Reading a nanobody against a four-helix bundle protein, variant by variant

Our target is a four-helix bundle protein from Candidatus Firestonebacteria bacterium RIFOXYC2_FULL_39_67, and the binder is a nanobody; both chains are numbered sequentially.

Target sequence: MKAERFEDLNIYKEARVLAKDIYEISRLPGFEKDFYLVGQIRRSAVSIMSNIAEGFERKGDKEFSQFLFIAKGSCGELRAQMDIIMDQGYVKDAPYKSIRNKSEKLNSMISNLIKYLRVK

Starting nanobody: QVQLQESGGGLVQPGGSLRLSCAASGSSRPFDVMGWYRQDPGKGRELVALILFGDFTMYAGSVKGRFTISRDNAKNTVYLEMSSLKPEDTAVYYCNAANLYGSDDLPIFWGQGTQVTVSS

Here is the predicted structure of the unmutated complex.
């Protein structure tokens, strides 16, 4: 009998890739010294992963939906922070667009899963 | 276009088993999610089980350990193996399917339902 694990969720896998990207760019010269913003965006990235995992572990469809809402909010927060990071010149256009696109895709996946779970 | 057809419902004694099937036609690719919902008269539908692309499954707490959802992507078919059935499981069971990526609108395709009656 196979046990279900949050690591197998596509939204979790996507969140994990996004977090790796955030940690990579936050070590770039210039950006790395902006300790507040580095801390903020790392927290946002970790929050997406953590809330997906926590929602999964609680096993109720309403609780999963609630934690998915929190994860979705963290995706939005991360996108806004990426705009600040770009405006400060901390990252180049290609990494900025790549990370923003991953966050938007992840947000869409989470949003649609929430909508599906809330069908009456 | 997309049509979903449930089968396998019926009358069963408490403790019994049933296997529901739902075949989807009119789609050129497997759905991102397929699921089973059930409905008592005059109430909204409630999630019983879902299965995502990549075989991740989730169950309502009331059926966990007793029901198993699976899918055959080649046949575009989802199954619900129900065991240890209780009178509380009596309902019309609906299958559905959706694609989670892309549009902000989430079109969900529904079957017509199949009655499951568990009576002592």
């Amino acid at each position: 009998m196979k046990a279900e694990r949050f690591e197998d969720l596509n939204i979790y896998k996507e969140a994990r890739v996004l977090a790796k990207d955030i940690y990579e760019i936050s070590r770039l010269p210039g950006f790395e010294k902006d300790f507040y913003l580095v801390g903020q965006i790392r927290r946002s990235a970790v929050s997406i992963m953590s809330n997906i995992a926590e929602g999964f572990e609680r096993k109720g469809d309403k609780e999963f939906s609630q934690f998915l809402f929190i994860a979705k909010g963290s995706c939005g927060e991360l996108r806004a922070q990426m705009d600040i990071i770009m405006d400060q010149g901390y990252v180049k256009d290609a990494p900025y667009k790549s990370i923003r696109n991953k966050s938007e895709k992840l947000n869409s996946m989470i949003s649609n899963l929430i909508k599906y779970l809330r069908v009456k | 276009q997309v049509q979903l057809q449930e089968s396998g419902g019926g009358l069963v004694q408490p403790g019994g088993s049933l296997r529901l099937s739902c075949a989807a036609s009119g789609s050129s690719r497997p759905f991102d999610v397929m699921g089973w919902y059930r409905q008592d008269p005059g109430k909204g539908r409630e999630l019983v089980a879902l299965i995502l692309f990549g075989d991740f499954t989730m169950y309502a707490g009331s059926v966990k350990g007793r029901f198993t959802i699976s899918r055959d992507n080649a046949k575009n078919t989802v199954y619900l193996e129900m065991s240890s059935l209780k009178p509380e499981d009596t309902a019309v069971y609906y299958c559905n399917a959706a694609n989670l990526y892309g549009s902000d609108d989430l079109p969900i395709f529904w079957g017509q339902g199949t009655q499951v009656t568990v009576s002592s």

Every structure and every binding result you hear about here is computed by a model; nothing was measured at the bench.

What is modeled first is tyrosine in place of Asp55, in the binder's CDR2, and it is predicted to enhance binding to the target. Asp55 sits near the target's Glu4 and does little there. Tyr55 lies against Asp8, and its side chain hydrogen-bonds to the backbone of Leu9. Nearby, the binder's Phe53 gains contact with Leu9, Asn10 and Ile11. A likely reason is charge: an acid facing acidic Glu4 and Asp8 gives way to a neutral aromatic. This variant becomes the incumbent.

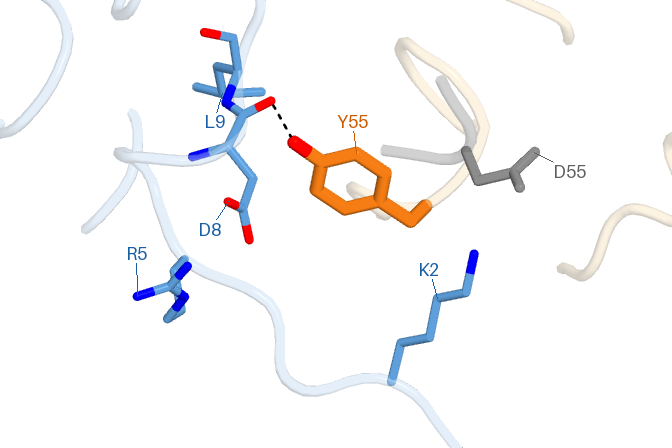
Tyrosine in place of Asp55, near target residues Asp8 and Leu9, with the old side chain gray, the new one orange and the target's residues blue. Dashes in these pictures mark polar contacts in a single prediction; some don't hold up in repeat predictions, and the text doesn't count them.

Benchmarked against that incumbent, the variant with phenylalanine in place of Leu52, proline in place of Phe56 and proline in place of Asp104 is predicted to rank higher for binding. Phe52, in CDR2, rests on the target's Leu9 and Leu113, just as leucine did. Pro56 trades the target's Phe64 for Glu4 and Asp8 while keeping Leu9 and Phe56. In CDR3, position 104 loses its backbone hydrogen bond to Lys115, and Phe53 loses its recent contacts. Phenylalanine's larger nonpolar surface may suit the two leucines, but three mutations arrive together and the credit can't be divided. All three are carried forward.

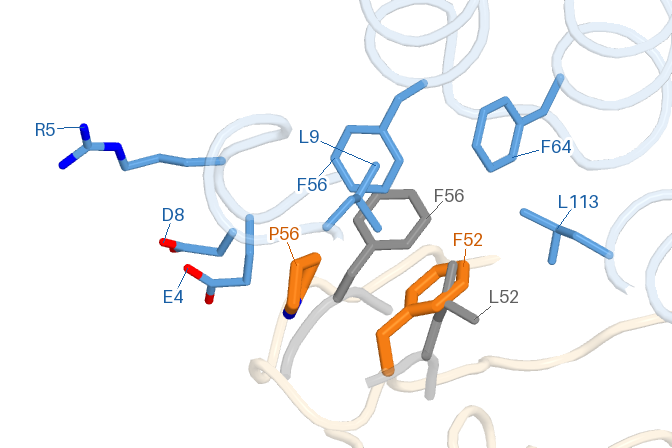
Proline in place of Phe56 and phenylalanine in place of Leu52, near target residues Leu9, Phe56 and Leu113.

With isoleucine in place of Phe52, asparagine in place of Leu100 and glutamine in place of Leu106, binding is predicted to come out far weaker than for the incumbent. Ile52 keeps Leu113 but loses Leu9. In CDR3, Leu100 had lain against Asn112 and Leu113; Asn100 meets Met109 instead. Gln106 has no lasting partner, where Leu106 had touched Asn112 and its backbone had bonded to Asn112 and Lys115. The whole pose is different. Putting polar side chains where two leucines met the target is a plausible cause. The incumbent stands.

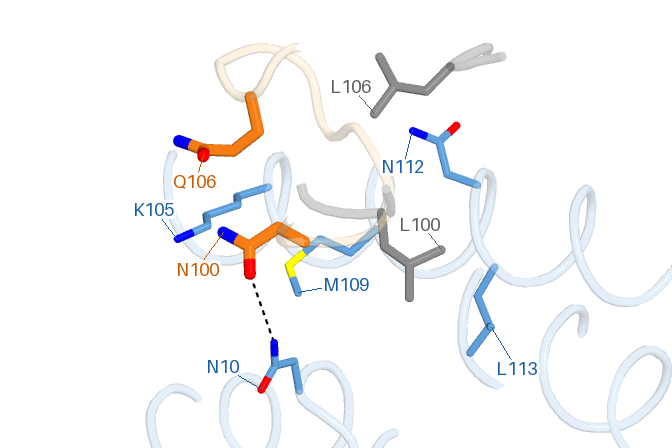
Asparagine in place of Leu100 and glutamine in place of Leu106, near target residues Met109, Asn112 and Leu113.

What is modeled next is threonine in place of Phe53, lysine in place of Met58 and valine in place of Ile108, and it is predicted to impair binding severely. Met58, in CDR2, had nestled among the target's Phe56, Lys59, Gly60 and Phe64. Lys58 instead forms a salt bridge with Asp61 and hydrogen-bonds to the backbone of Leu117 and Val119. Val108 has only a slight contact with Tyr116, and Thr53 does little, as Phe53 did. The pose shifts, and Gly35 loses its backbone hydrogen bond to Tyr116. Perhaps the new charge pairing does not repay the loss of a nonpolar side chain between two phenylalanines. The incumbent is unchanged.

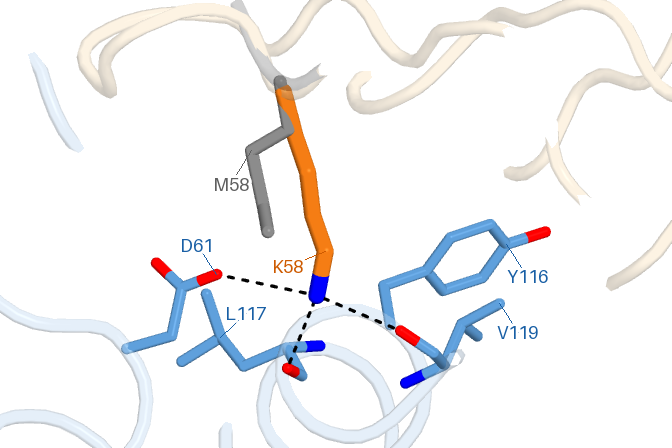
Lysine in place of Met58, with the old binder laid onto the new pose, near target residues Asp61, Leu117 and Val119.

Benchmarked against the incumbent, the variant with isoleucine in place of Phe52, phenylalanine in place of Tyr59 and tyrosine in place of Gly102 is predicted to rank far lower for binding. Ile52 still reaches Leu9 and Leu113. Residue 59 moves from the edge of the target's Lys59 to the edge of Glu4, a minor contact either way. In CDR3, Gly102 had brushed Ser108, while Tyr102 finds no dependable partner. The pose shifts, and Pro56 loses Asp8. Tyrosine is far bulkier than glycine, which may contribute to the shift, though the mutations can't be separated. None is kept.

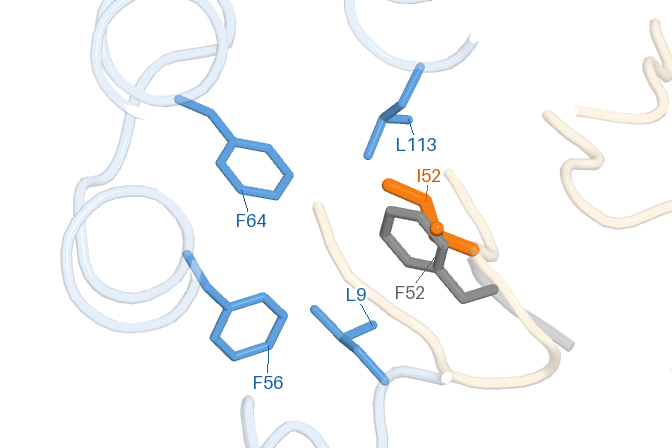
Isoleucine in place of Phe52, near target residues Leu9, Phe56, Phe64 and Leu113.

With phenylalanine in place of Pro56, glutamine in place of Tyr59 and serine in place of Asn96, binding is predicted to come out weaker than for the incumbent. Ser96, in CDR3, keeps both the hydrogen bond and the contact with Tyr116. Gln59 stays at the margin, beside Lys59. The visible change is at position 56, where phenylalanine holds Asp8 and Leu9 but gives up Glu4 and the target's own Phe56. That lost contact may matter, but the other two mutations keep this from being a clean test. The incumbent stays.

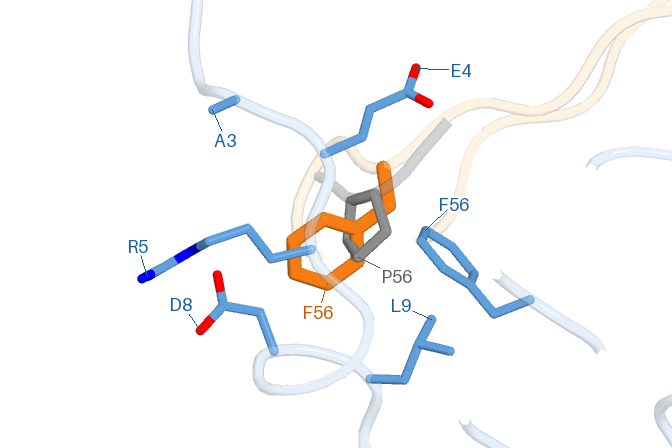
Phenylalanine in place of Pro56, near target residues Glu4, Asp8, Leu9 and Phe56.

What is modeled now is glycine in place of Tyr55, tryptophan in place of Tyr101 and proline in place of Gly102, and it is predicted to enhance binding. Since the second variant, Tyr55 has been only a marginal neighbor of Glu4; Gly55 sits equally loosely by Ala3. Trp101, in CDR3, covers the same Lys105 and Met109 that tyrosine did, and Pro102 stays at the edge of Ser108. Elsewhere, Leu100 gains contact with Met109 and a hydrogen bond between the two backbones. Tyr55 had little contact left to lose, so trimming it may cost little; which mutation brings the gain is unclear. All three enter the new incumbent.

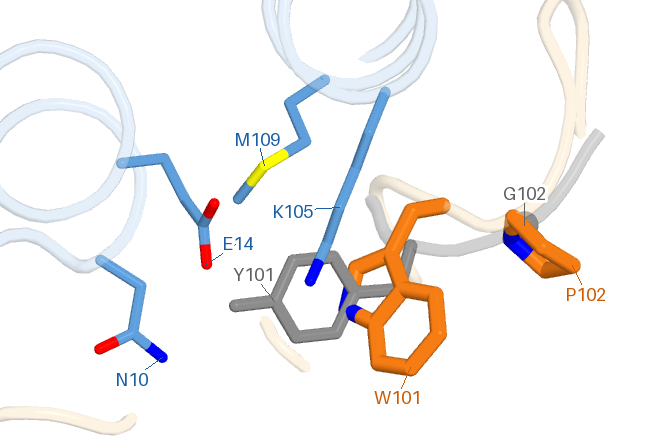
Tryptophan in place of Tyr101 and proline in place of Gly102, near target residues Lys105 and Met109.

Benchmarked against this new incumbent, the variant with isoleucine in place of Val33, arginine in place of Met58 and aspartate in place of Pro104 is predicted to rank lower for binding. Ile33, in CDR1, still rests on Tyr116. Arg58 pairs with Asp61, hydrogen-bonds to the backbone of the target's Phe56, Arg58, Lys59 and Gly60, and touches Phe56 and Phe64. Asp104 hydrogen-bonds to Ser108 and regains the backbone bond to Lys115. Yet Gly35 loses its backbone bond to Tyr116. A charged side chain must shed water to settle here, and the new polar contacts may not cover that cost. The incumbent holds.

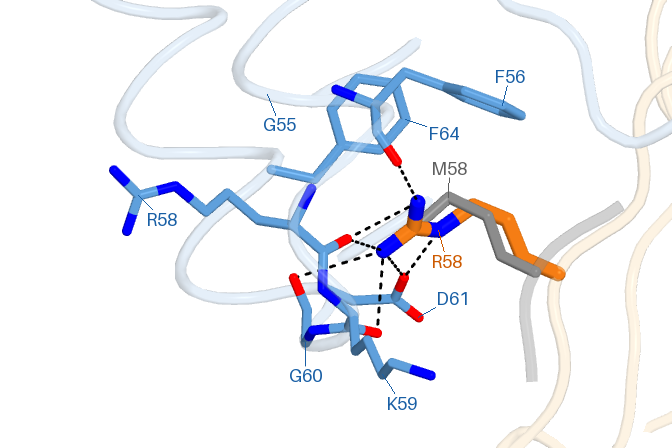
Arginine in place of Met58, near target residues Phe56, Lys59, Gly60, Asp61 and Phe64.

With methionine in place of Phe52, valine in place of Leu100 and valine in place of Pro102, binding is predicted to come out far weaker than for the incumbent. Met52 keeps Leu9 and Leu113. Val100 keeps Asn112 and Leu113 but loses Met109, both the contact and the backbone bond. Val102 has no stable contact, and Asp105 loses its salt bridge with Lys115. Valine is smaller than leucine, which may explain why Met109 is out of reach. Nothing is carried forward.

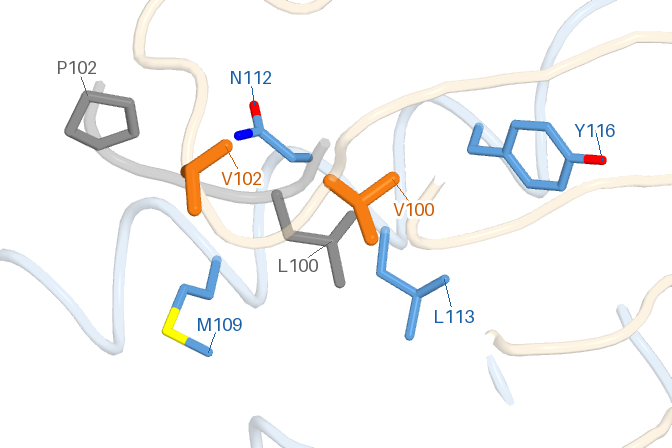
Valine in place of Leu100 and valine in place of Pro102, near target residues Met109, Asn112 and Leu113.

What is modeled here is isoleucine in place of Val33, isoleucine in place of Leu100 and leucine in place of Pro102, and it is predicted to impair binding severely. Ile33 again keeps Tyr116. Ile100 retains Asn112 and Leu113 but loses both links to Met109. Leu102 finds no lasting partner, and the salt bridge from Asp105 to Lys115 disappears. Isoleucine is as greasy as leucine but differently branched, so shape may matter at position 100. The incumbent remains.

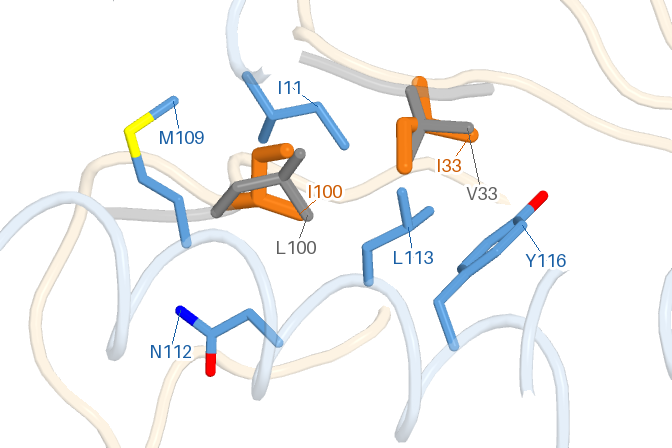
Isoleucine in place of Leu100 and isoleucine in place of Val33, near target residues Met109, Asn112, Leu113 and Tyr116.

Benchmarked against the incumbent, the variant with tyrosine in place of Trp101, a single mutation, is predicted to rank about equally for binding. Both side chains lie on Lys105 and Met109. Both are large and aromatic, which is probably enough for this spot. The incumbent keeps its tryptophan.

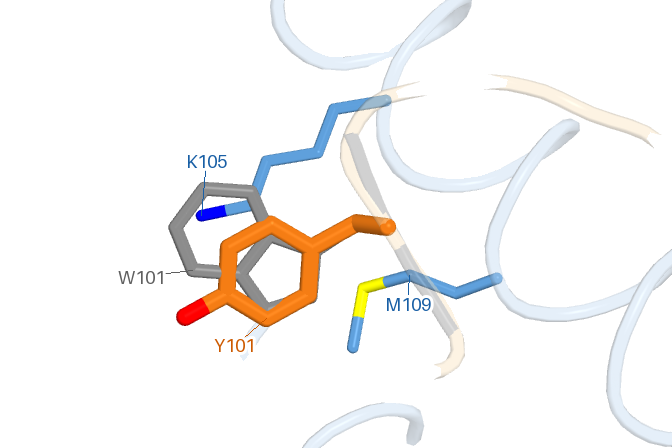
Tyrosine in place of Trp101, near target residues Lys105 and Met109.

With tryptophan in place of Val33, valine in place of Leu50 and serine in place of Leu106, binding is predicted to come out far weaker than for the incumbent. In the incumbent, Val33 and Leu50 both rest on Tyr116, while Leu106 touches Asn112 and its backbone bonds to Asn112 and Lys115. The model cannot place this variant reliably, so there are no new contacts to compare. Tryptophan is much larger than valine and may crowd Tyr116, but that is a guess. The incumbent stands.

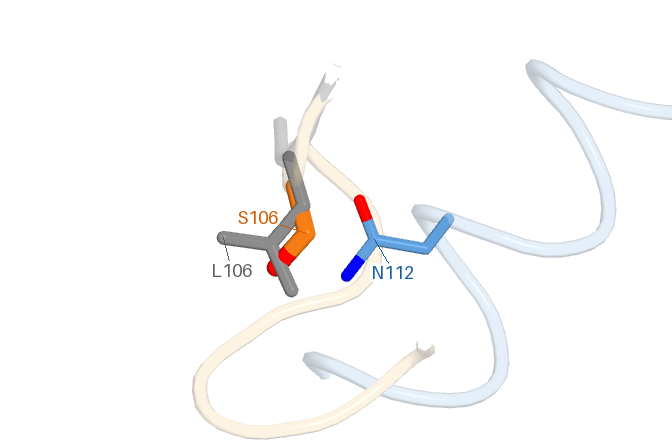
Serine in place of Leu106, with the variant laid onto the earlier design's pose, near target residue Asn112.

What is modeled next is tyrosine in place of Thr57, tyrosine in place of Leu100 and glutamine in place of Ile108, and it is predicted to impair binding severely. Tyr57, in CDR2, keeps the hydrogen bond to Glu4 and adds contact with it. Tyr100 reaches Ile11, Met109 and Leu113 but loses the backbone bond with Met109. Gln108, in CDR3, still touches Tyr116 and hydrogen-bonds to the backbone of Lys115. Replacing nonpolar isoleucine with polar glutamine against Tyr116 may be part of the cost. The incumbent is unchanged.

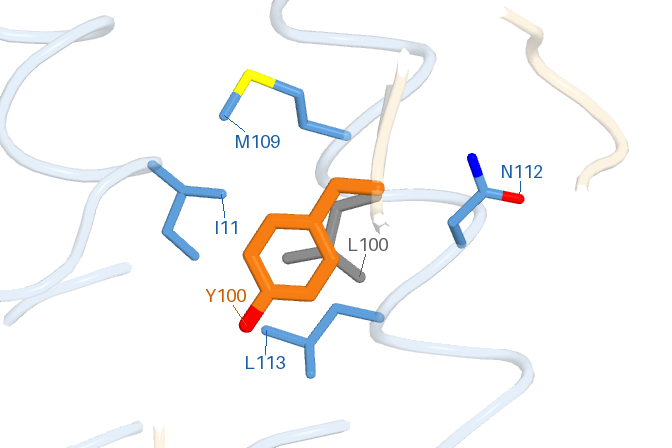
Tyrosine in place of Leu100, near target residues Ile11, Met109, Asn112 and Leu113.

Benchmarked against the incumbent, the variant with glutamate in place of Pro56, threonine in place of Pro102 and tyrosine in place of Leu106 is predicted to rank far lower for binding. Glu56 keeps Asp8 and Leu9 but loses the target's Phe56. Thr102 holds nothing consistently. Tyr106 only grazes Lys115 and loses the backbone bonds to Asn112 and Lys115. The likeliest problem is charge, since glutamate sits close to Asp8 and like charges repel. No mutation is kept.

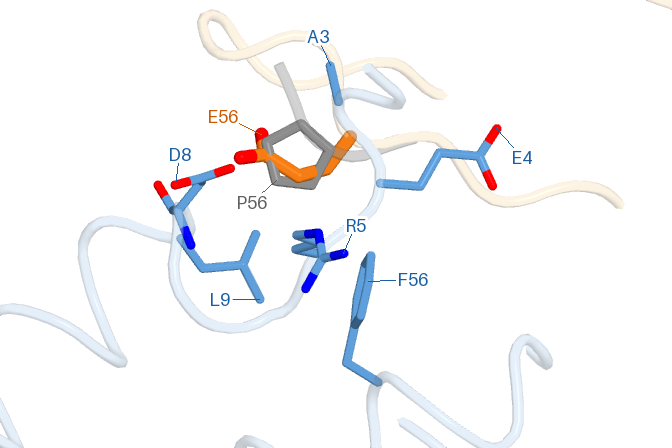
Glutamate in place of Pro56, near target residues Glu4, Asp8, Leu9 and Phe56.

With tryptophan in place of Ile108, and nothing else altered, binding is predicted to come out far weaker than for the incumbent. Ile108 lies against Lys115 and Tyr116. For the tryptophan variant the model gives no trustworthy placement, so the contacts can't tell us why. Tryptophan is much larger, and there may be no room for it. The incumbent stays.

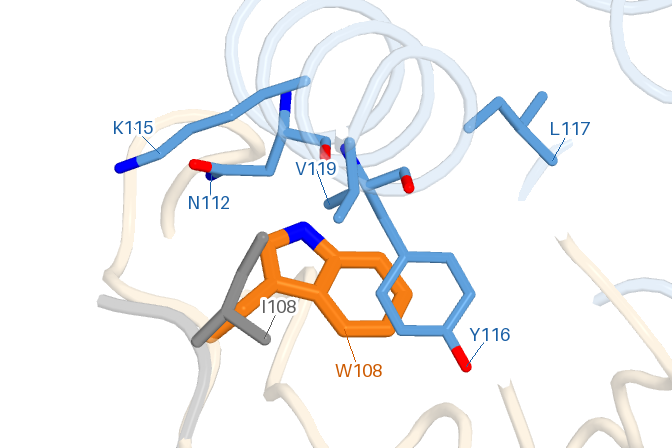
Tryptophan in place of Ile108, with the variant laid onto the earlier design's pose, near target residues Lys115, Tyr116 and Val119.

What is modeled here is isoleucine in place of Leu50, tryptophan in place of Pro56 and glutamate in place of Asn99, and it is predicted to impair binding. Ile50 still meets Tyr116, and Glu99, in CDR3, stays at the fringe of Asn112 as asparagine did. Trp56 loses Asp8 but touches Leu9, Phe56, Lys59 and Phe64. On paper that is a richer set of neighbors, so the contacts don't explain the result. The incumbent is retained.

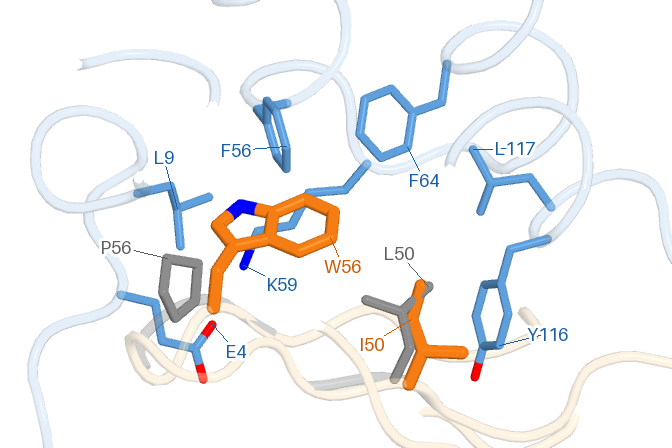
Tryptophan in place of Pro56 and isoleucine in place of Leu50, near target residues Leu9, Phe56, Phe64 and Tyr116.

The best design overall is therefore the variant that brought in Gly55, Trp101 and Pro102, on top of Phe52, Pro56 and Pro104. Its binding is predicted to be far stronger than the starting nanobody's.

Final design: QVQLQESGGGLVQPGGSLRLSCAASGSSRPFDVMGWYRQDPGKGRELVALIFFGGPTMYAGSVKGRFTISRDNAKNTVYLEMSSLKPEDTAVYYCNAANLWPSPDLPIFWGQGTQVTVSS

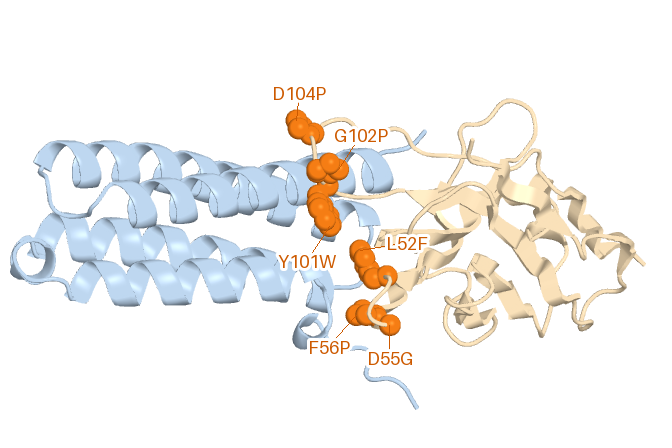
The whole final complex, with the target pale blue, the binder pale orange and the side chains that differ from the start shown as orange spheres.

So what does this target want from a binder? The predictions favor a mostly nonpolar surface around the target's Tyr116, built from Val33, Leu50 and Ile108, with Asn96 adding a hydrogen bond. Position 108 gives the clearest warning: tryptophan fails there on its own.

Around Leu9 and Leu113, they favor phenylalanine at position 52; isoleucine and methionine appear only in losing combinations. Leucine at 100 reaches Met109, Asn112 and Leu113, and every substitute tried falls short, always in company. Leucine at 106 has the same record. Position 101 wants a large aromatic, and tyrosine serves as well as tryptophan.

Near acidic Glu4 and Asp8, avoid adding acids: replacing Asp55 helps on its own, and Glu56 sits in a losing set. Proline at 56 and methionine at 58 look preferable to the alternatives tried, including lysine and arginine at 58, despite their salt bridges to Asp61. Proline at 102 and 104 belongs to winning combinations, but its separate contribution remains untested.